Engineer: The target is a lipocalin-like domain-containing protein from Hymenobacter: MPRTIYLFLLSLLVFCSACKKEKEEAKPAPALEGRWEYKSTTEYTYDANGKVVSQKESVNPDPYHMDITTTTLTYIDARTNQPESYPSNIKREGDILYFLPGTSTKGQILNLTEHTLTLRYDNRWGNPGAALLYAFDEHYVR

The starting nanobody, numbered sequentially along its chain, is: QVQLQESGGGLVQPGGSLRLSCAASGTFSYPRRFGWYRQAPGKERELVASITPPGSTNYAESVEGRFTISRDNVKNTLYLQMNSLKPEDTAMYYCRDRDTDSWGQGTQVTVSS

Predicted complex (target, then binder):
């Protein structure tokens, strides 16, 4: 009699452990929102067949931050802490960041961690009929 | 190093239109953070219009609805279409590439009756 009760309790605990393993979605994704420090750009150019024909790293000599809220993106002069531009209105859908109004102007979030962000743009976003000529990845940290 | 050359300024009557161009002499493999600025005599230089790398545009309140910034990424040329010009739009107009902190030499716009 006591062995049968303990076996059922052990079975329930095992099932509860298995159920807990299925709940591994609780970890929050890193926030896109915040101040990002620009570090570098990786620039790509392409041939007519879409093959990369050059890749180079470049660094903007005018230091800046990118301030992202849920609805805006603003470039900030890092020397003065003043906006370099008026805010752009934005909308995020998954890994795509739209610049409003409309959906033709956008960038792709290639990497987002607690401390790093990579945004990709290319010449076809907003003009899908264009031949691929260039792309660039902007690398940010915080 | 990037060199920027503005053109298209001139004398125009109130209500008139001008189209400014800014040609980049260098080669870019991607669109830049560009802006048009203006400076009237005795005033500080002010941002008029900006365009982001993906092509989003923003305007000073004083010009919104009258001015349109655009960019030709193949020609590496920035444009400012200015409609319904007013005497208060009289200024030296500059293009700027924020990614290299480069300025053009400017083009004068004079709106006078």
């Amino acid at each position: 009699m006591p062995r049968t009760i303990y076996l059922f309790l052990l079975s329930l605990l095992v099932f509860c452990s298995a159920c807990k393993k299925e709940k591994e979605e609780a970890k929050p994704a890193p926030a896109l929102e915040g101040r990002w420090e620009y570090k570098s750009t990786t620039e790509y150019t392409y041939d007519a067949n879409g093959k990369v024909v050059s890749q180079k790293e470049s660094v903007n000599p005018d230091p800046y931050h990118m301030d992202i809220t849920t609805t805006t993106l603003t470039y900030i002069d890092a020397r003065t802490n003043q906006p370099e531009s008026y805010p752009s209105n934005i909308k995020r859908e998954g890994d795509i960041l739209y610049f409003l109004p409309g959906t033709s102007t956008k960038g792709q979030i290639l990497n987002l961690t607690e401390h790093t962000l990579t945004l990709r743009y290319d010449n076809r976003w907003g003009n899908p009929g264009a031949a691929l000529l260039y792309a660039f990845d902007e690398h940010y940290v915080r | 190093q990037v060199q920027l050359q503005e053109s298209g300024g001139g004398l125009v009557q109130p209500g008139g239109s001008l189209r400014l161009s800014c040609a980049a002499s260098g080669t870019f493999s991607y669109p830049r953070r560009f802006g048009w600025y203006r400076q009237a005599p005795g005033k500080e230089r002010e941002l008029v219009a900006s365009i982001t790398p993906p092509g989003s545009t923003n305007y000073a309140e004083s010009v919104e609805g009258r001015f349109t910034i655009s960019r030709d990424n193949v020609k590496n040329t920035l444009y400012l279409q200015m409609n319904s010009l007013k005497p208060e739009d009289t200024a030296m107009y500059y293009c700027r590439d924020r990614d290299t902190d480069s300025w053009g030499q400017g083009t004068q716009v004079t709106v006078s009756s």

Analyst: Every structure and effect on binding discussed here comes from a prediction, so each is presumably a reasonable guess, but none is a measurement.

Engineer: What happens with tyrosine in place of the binder's Arg33 in CDR1, plus proline in place of Gly55 in CDR2?

Analyst: The pair is predicted to be very damaging, and no reliable complex emerges. Arg33 lies against the target's Tyr64 and Tyr75 and forms a salt bridge with Glu84, which tyrosine cannot reproduce. Gly55 only grazes the target's Thr105, but proline would restrict its backbone. Either substitution could be responsible.

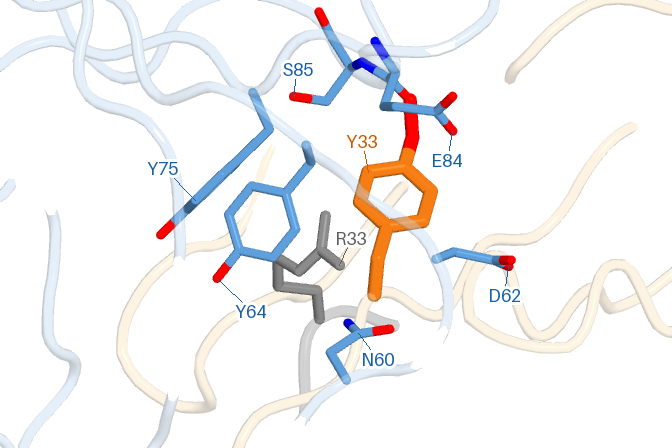
Tyrosine in place of Arg33 near the target's Tyr64, Tyr75 and Glu84, with the old side chain gray, the new one orange and target residues blue. Here and below, any dashes link polar atoms that lie close in one sampled model; the description keeps to bonds found in a majority of the models.

Engineer: And phenylalanine in place of Arg98, in CDR3?

Analyst: That is predicted to be beneficial, and it becomes the baseline. Arg98 forms salt bridges with the target's Asp62, Asp77 and Glu84. Phenylalanine gives these up but still rests against Glu84, while the binder's Asp99 gains a backbone hydrogen bond with Asp62. Perhaps the charge pairs barely repay the cost of shedding water, and a ring lets the loop settle better.

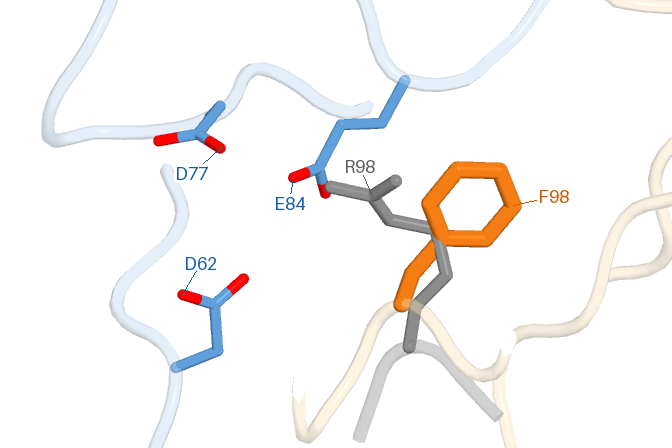
Phenylalanine in place of Arg98, with the target's Asp62, Asp77 and Glu84.

Engineer: The next round puts proline in place of Arg33 and serine in place of Pro54, in CDR2.

Analyst: It scores far below the baseline, with no dependable binding mode. Proline lacks the reach and charge to engage the target's Glu84. Serine offers little nonpolar surface to the target's Phe99, Thr105 and Tyr121, where Pro54 sits. The two effects cannot be separated.

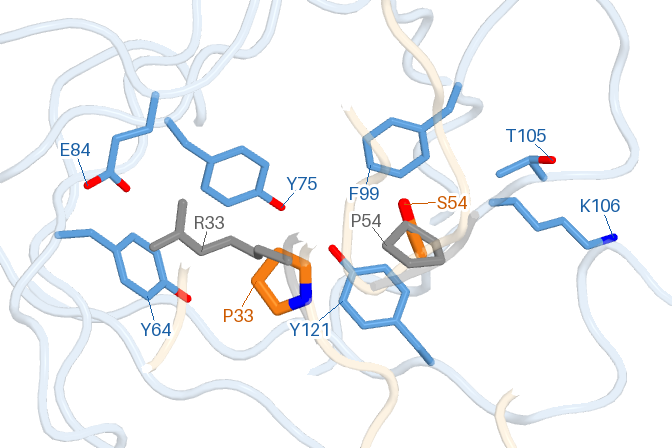
Proline in place of Arg33 and serine in place of Pro54, overlaid on the earlier pose near the target's Tyr75, Glu84, Phe99 and Tyr121.

Engineer: What about arginine in place of Pro54, alone?

Analyst: This is predicted to impair binding severely, leaving the nanobody's placement uncertain. Proline's compact ring nestles against the target's Phe99 and Tyr121. A long, charged side chain probably fits that aromatic patch poorly, and the loop also loses proline's rigidity.

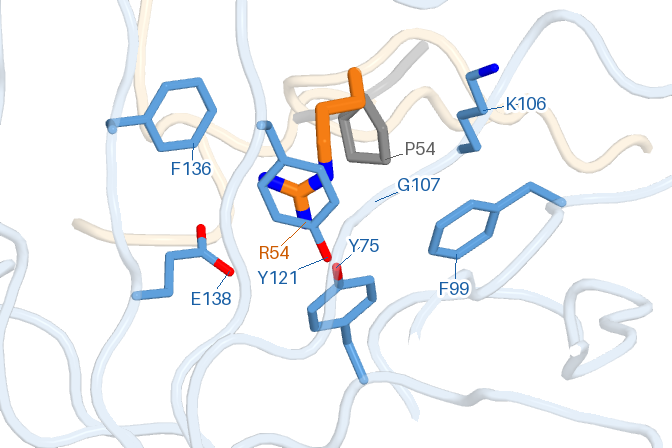
Arginine in place of Pro54, overlaid on the earlier pose near the target's Phe99 and Tyr121.

Engineer: How does tyrosine in place of Gly55 fare?

Analyst: It is predicted to be strongly deleterious, and no convincing complex forms. Glycine's faint contact with the target's Thr105 hardly explains that. The turn may need a backbone shape that glycine adopts easily, or it may have no room for a ring.

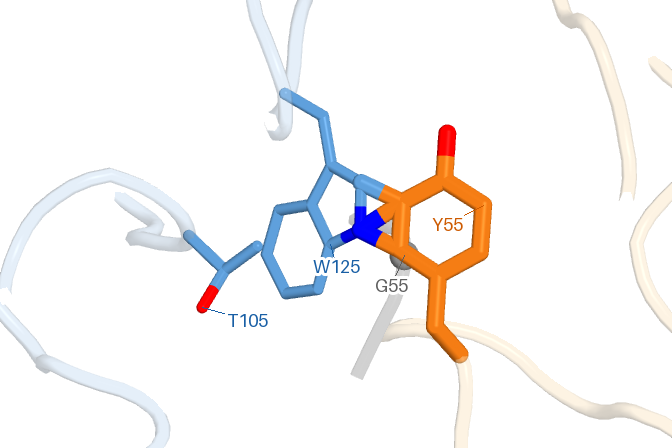
Tyrosine in place of Gly55, with the target's Thr105 and Trp125.

Engineer: Suppose we have tryptophan in place of Pro54.

Analyst: That scores below the baseline. Tryptophan keeps the target's Tyr121 and reaches Trp125, Tyr134 and Phe136, but leaves Phe99 and Thr105. It seems to suit these aromatic surroundings better than arginine does, yet its extra surface apparently cannot make up for proline's fit.

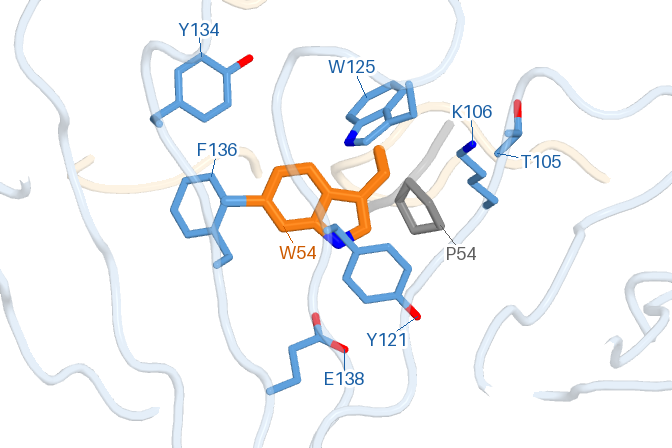
Tryptophan in place of Pro54, with the target's Tyr121, Trp125, Tyr134 and Phe136.

Engineer: What of leucine in place of Arg33, together with glutamate in place of Thr52 in CDR2?

Analyst: The combination is predicted to be highly damaging and yields no trustworthy arrangement. Leucine cannot pair with the target's Glu84. Thr52 rests on the target's Tyr75, where glutamate would bring a negative charge up against an aromatic ring. Either could account for the result.

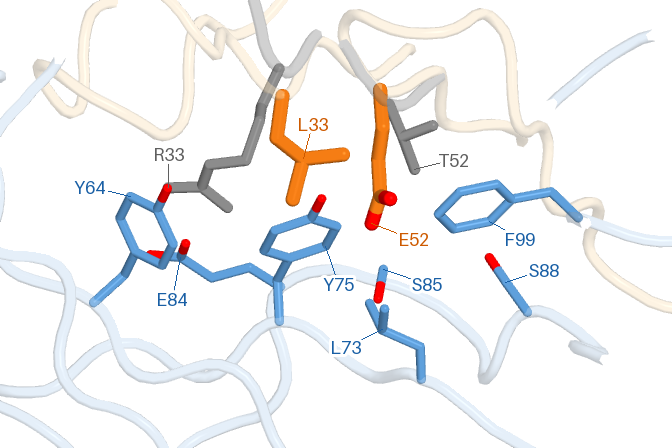
Leucine in place of Arg33 and glutamate in place of Thr52, overlaid on the earlier pose near the target's Tyr75 and Glu84.

Engineer: Now arginine in place of Tyr30, in CDR1?

Analyst: The variant scores far below the baseline, and its position on the target is unresolved. Tyr30 lies against the target's Glu43, so a positive charge might look attractive. The result suggests that the ring's shape matters more than a possible charge pair.

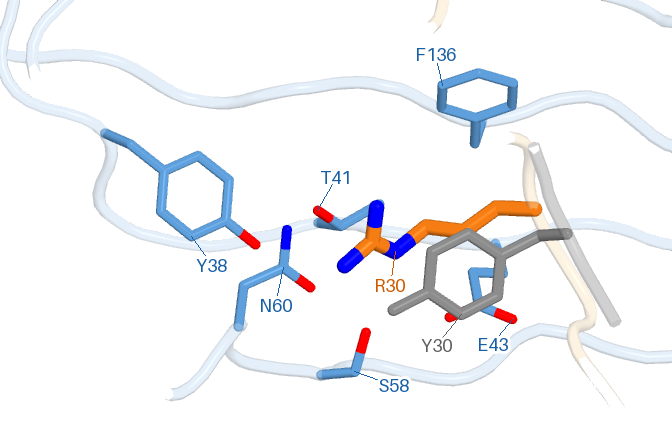
Arginine in place of Tyr30, overlaid on the earlier pose near the target's Thr41 and Glu43.

Engineer: And glutamine in place of Tyr30?

Analyst: Glutamine is predicted to be deleterious, though less so than arginine. It keeps the contact with the target's Glu43 and adds Tyr134 and Phe136, so lost contacts do not explain the decline. A flexible, polar side chain may be a poor stand-in for a flat ring.

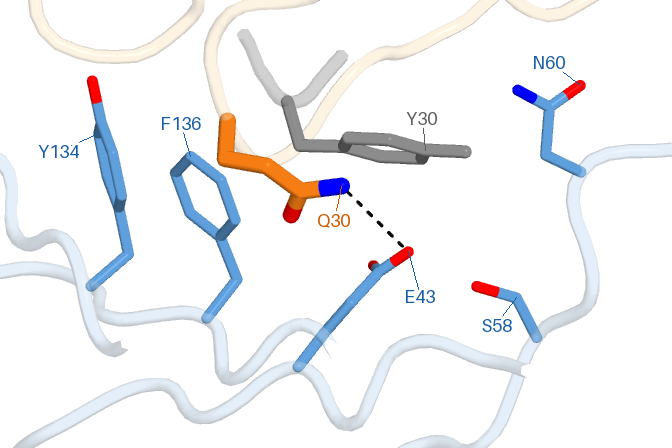
Glutamine in place of Tyr30, with the target's Glu43, Tyr134 and Phe136.

Engineer: Then phenylalanine in place of Tyr30?

Analyst: This one is predicted to be neutral, and the baseline keeps tyrosine. The ring trades the target's Glu43 for Tyr134 and Phe136, which the binder's Pro31 lets go. The binder's Arg32 picks up Phe136, and its Pro53 gains Tyr75 and Tyr121. These shifts appear to balance, so the hydroxyl looks dispensable in this baseline.

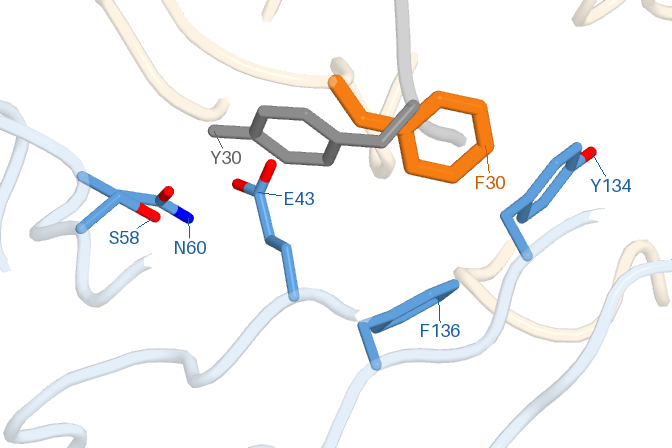
Phenylalanine in place of Tyr30, with the target's Glu43, Tyr134 and Phe136.

Engineer: Another round combines arginine in place of Ser50, in CDR2, with tyrosine in place of Gly55.

Analyst: Together they are predicted to impair binding greatly, with no well-defined complex. Ser50 just brushes the target's Glu84, Ser85 and Tyr86, where arginine might pair with the acid or crowd the loop. Tyrosine at 55 does comparable harm alone, so we learn little about arginine.

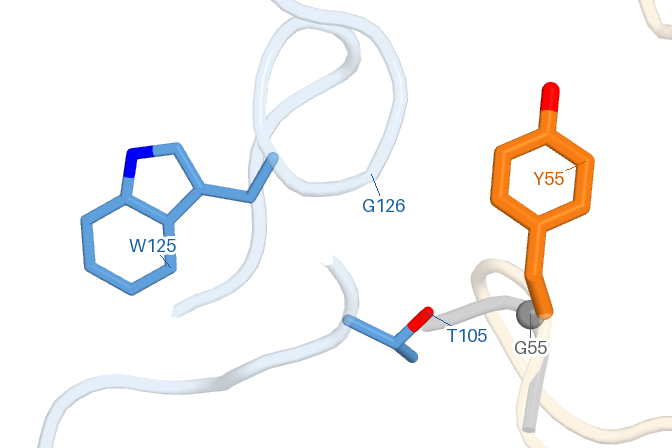
Tyrosine in place of Gly55, overlaid on the earlier pose near the target's Thr105 and Trp125.

Engineer: What about threonine in place of Tyr59 in CDR2, with serine in place of Asp99 in CDR3?

Analyst: The pair is predicted to be highly advantageous and becomes the baseline, alongside Phe98. Position 59 has only a glancing contact with the target's Tyr86, before and after. Asp99 touches the target's Asn60 and bonds with Asp62 backbone to backbone, whereas Ser99 hydrogen-bonds to Asp62 without bringing a negative charge.

Elsewhere, the binder's Arg33 gains a salt bridge with Asp62, Tyr30 a hydrogen bond to the target's Tyr38, and Phe98 a backbone hydrogen bond to the target's Arg79. The binder's Asp101 loses both its unfavorable closeness to Asp62 and its salt bridge with Arg79, and its Leu47 loses a backbone hydrogen bond to Tyr86. Less repulsion around Asp62 is a plausible explanation, but neither substitution is tested alone.

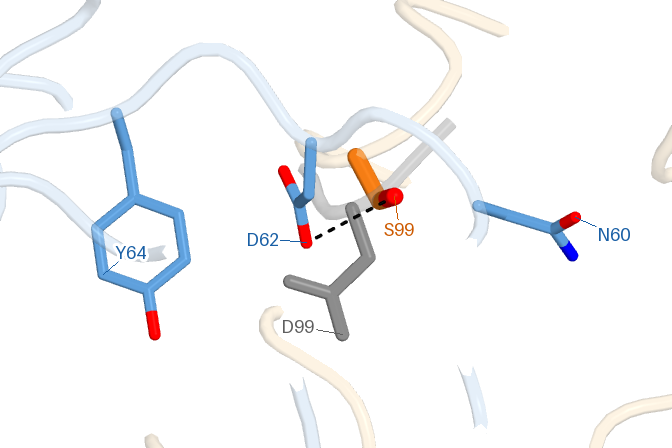
Serine in place of Asp99, with the target's Asn60, Asp62 and Tyr64.

Engineer: How about leucine in place of Asp101, in CDR3?

Analyst: It scores far below the new baseline. Aspartate now scarcely reaches the target's Arg79. Leucine makes closer contact there, but the binder's Tyr30 loses its hydrogen bond to the target's Tyr38. The local contacts do not explain so large a drop, though the aspartate may help shape CDR3.

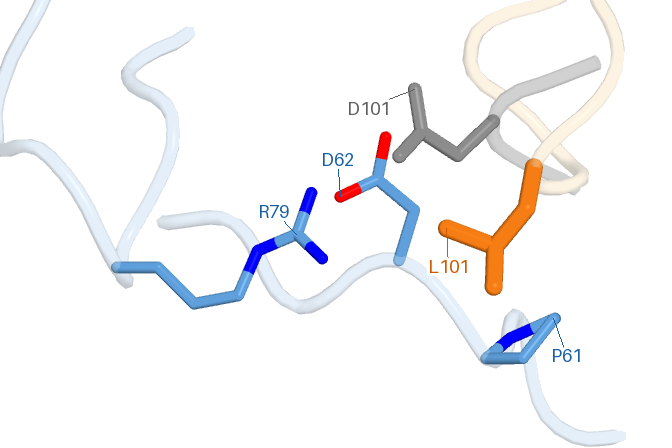
Leucine in place of Asp101 near the target's Asp62 and Arg79, with the old binder overlaid on the new pose.

Engineer: And lysine in place of Arg33?

Analyst: Lysine is predicted to be severely damaging, and no credible complex remains. Arg33 now bridges the target's Asp62 and Glu84 while lying against Tyr64 and Tyr75. Lysine keeps the charge but lacks the flat guanidinium group, which can bond in several directions and stack on rings. This lone substitution suggests that charge is not enough.

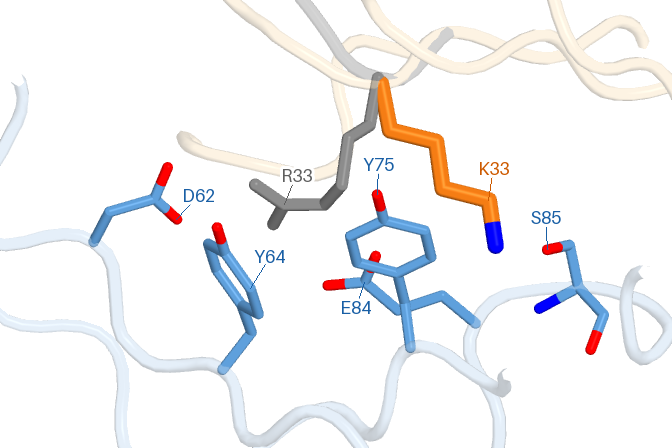
Lysine in place of Arg33, overlaid on the earlier pose near the target's Asp62, Tyr64, Tyr75 and Glu84.

Engineer: What does glycine in place of Ser56, in CDR2, do?

Analyst: It is predicted to impair binding sharply, leaving the docking uncertain. Ser56 hydrogen-bonds to the target's Ser88 and touches Phe99. Glycine has no side chain for either role, and next to Gly55 it may make the turn too loose.

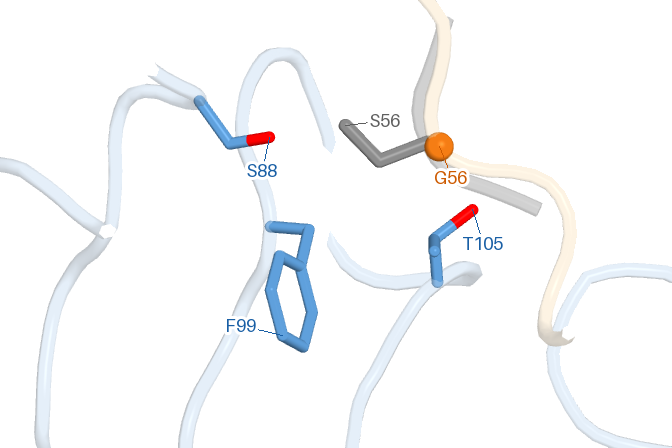
Glycine in place of Ser56, overlaid on the earlier pose near the target's Ser88 and Phe99.

Engineer: Suppose we put leucine in place of Tyr30.

Analyst: That is predicted to be strongly deleterious. Leucine retains tyrosine's contacts with the target's Thr41 and Glu43 but cannot hydrogen-bond to Tyr38, and the binder's Phe98 loses its backbone bond to Arg79. Since phenylalanine is tolerated in the earlier baseline, the missing ring may matter as well as the hydroxyl.

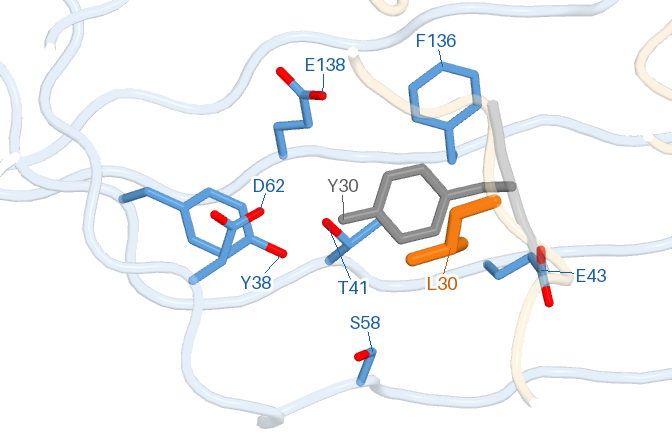
Leucine in place of Tyr30, with the target's Tyr38, Thr41 and Glu43.

Engineer: And methionine in place of Pro53 in CDR2, with leucine in place of Phe98?

Analyst: These score far below the baseline and give no reliable placement. Pro53 sits against the target's Phe136, and methionine would be longer and more flexible. Leucine could keep Phe98's backbone bond to the target's Arg79 in principle, but offers no flat face to Glu84. The loss cannot be assigned to either one.

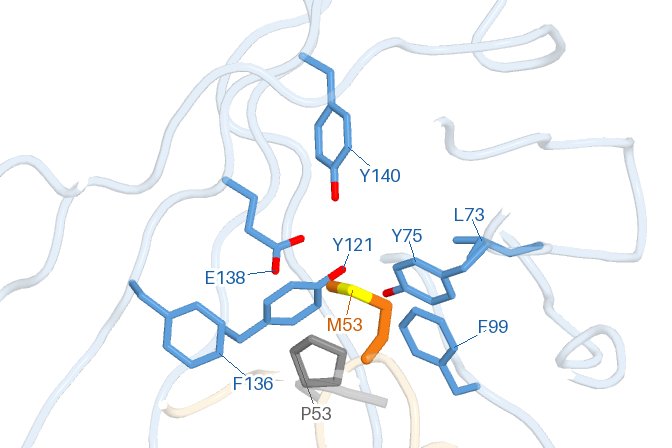
Methionine in place of Pro53, overlaid on the earlier pose near the target's Tyr75, Tyr121 and Phe136.

Engineer: Which design comes out best overall?

Analyst: The one carrying Thr59, Phe98 and Ser99. It scores far above the start, and its interface is predicted with confidence: QVQLQESGGGLVQPGGSLRLSCAASGTFSYPRRFGWYRQAPGKERELVASITPPGSTNTAESVEGRFTISRDNVKNTLYLQMNSLKPEDTAMYYCRDFSTDSWGQGTQVTVSS

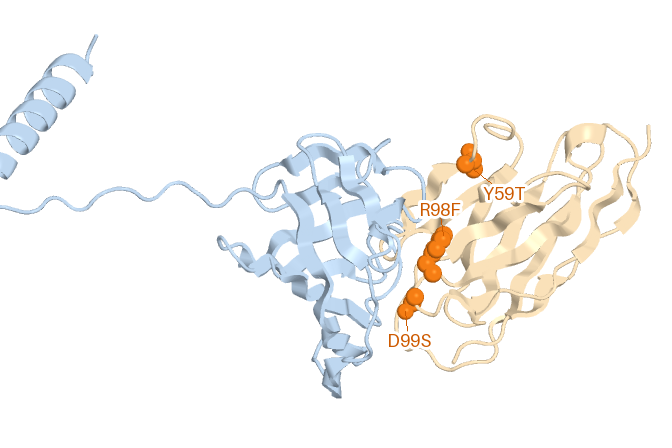
The whole final complex, with the target pale blue, the binder pale orange and the side chains that differ from the start as orange spheres.

Engineer: So what does this target want from a binder?

Analyst: In CDR1, the predictions favor arginine at 33, between the target's Asp62 and Glu84 and against Tyr64 and Tyr75. They also favor an aromatic ring at 30, where tyrosine reaches the target's Tyr38.

In CDR2, they favor a compact turn, with Pro54 against the target's Phe99 and Tyr121, glycine at 55, and Ser56 bonded to the target's Ser88. The binder's Pro31, Thr52 and Pro53 also cover the target's aromatic surface, while its Leu47 and Asn58 hold Tyr86, though none of these is tested alone.

In CDR3, they favor phenylalanine over arginine at 98 and retaining Asp101. A small, uncharged hydrogen-bonding residue at 99 appears to suit the target's Asp62, although serine's predicted benefit is seen only together with Thr59.

The predictions argue against bulky side chains at 54 or 55, nonaromatic ones at 30, glycine at 56, leucine at 101, and even lysine at 33. Acidic residues on this target do not automatically call for more positive charge, and added contacts do not guarantee better predicted binding.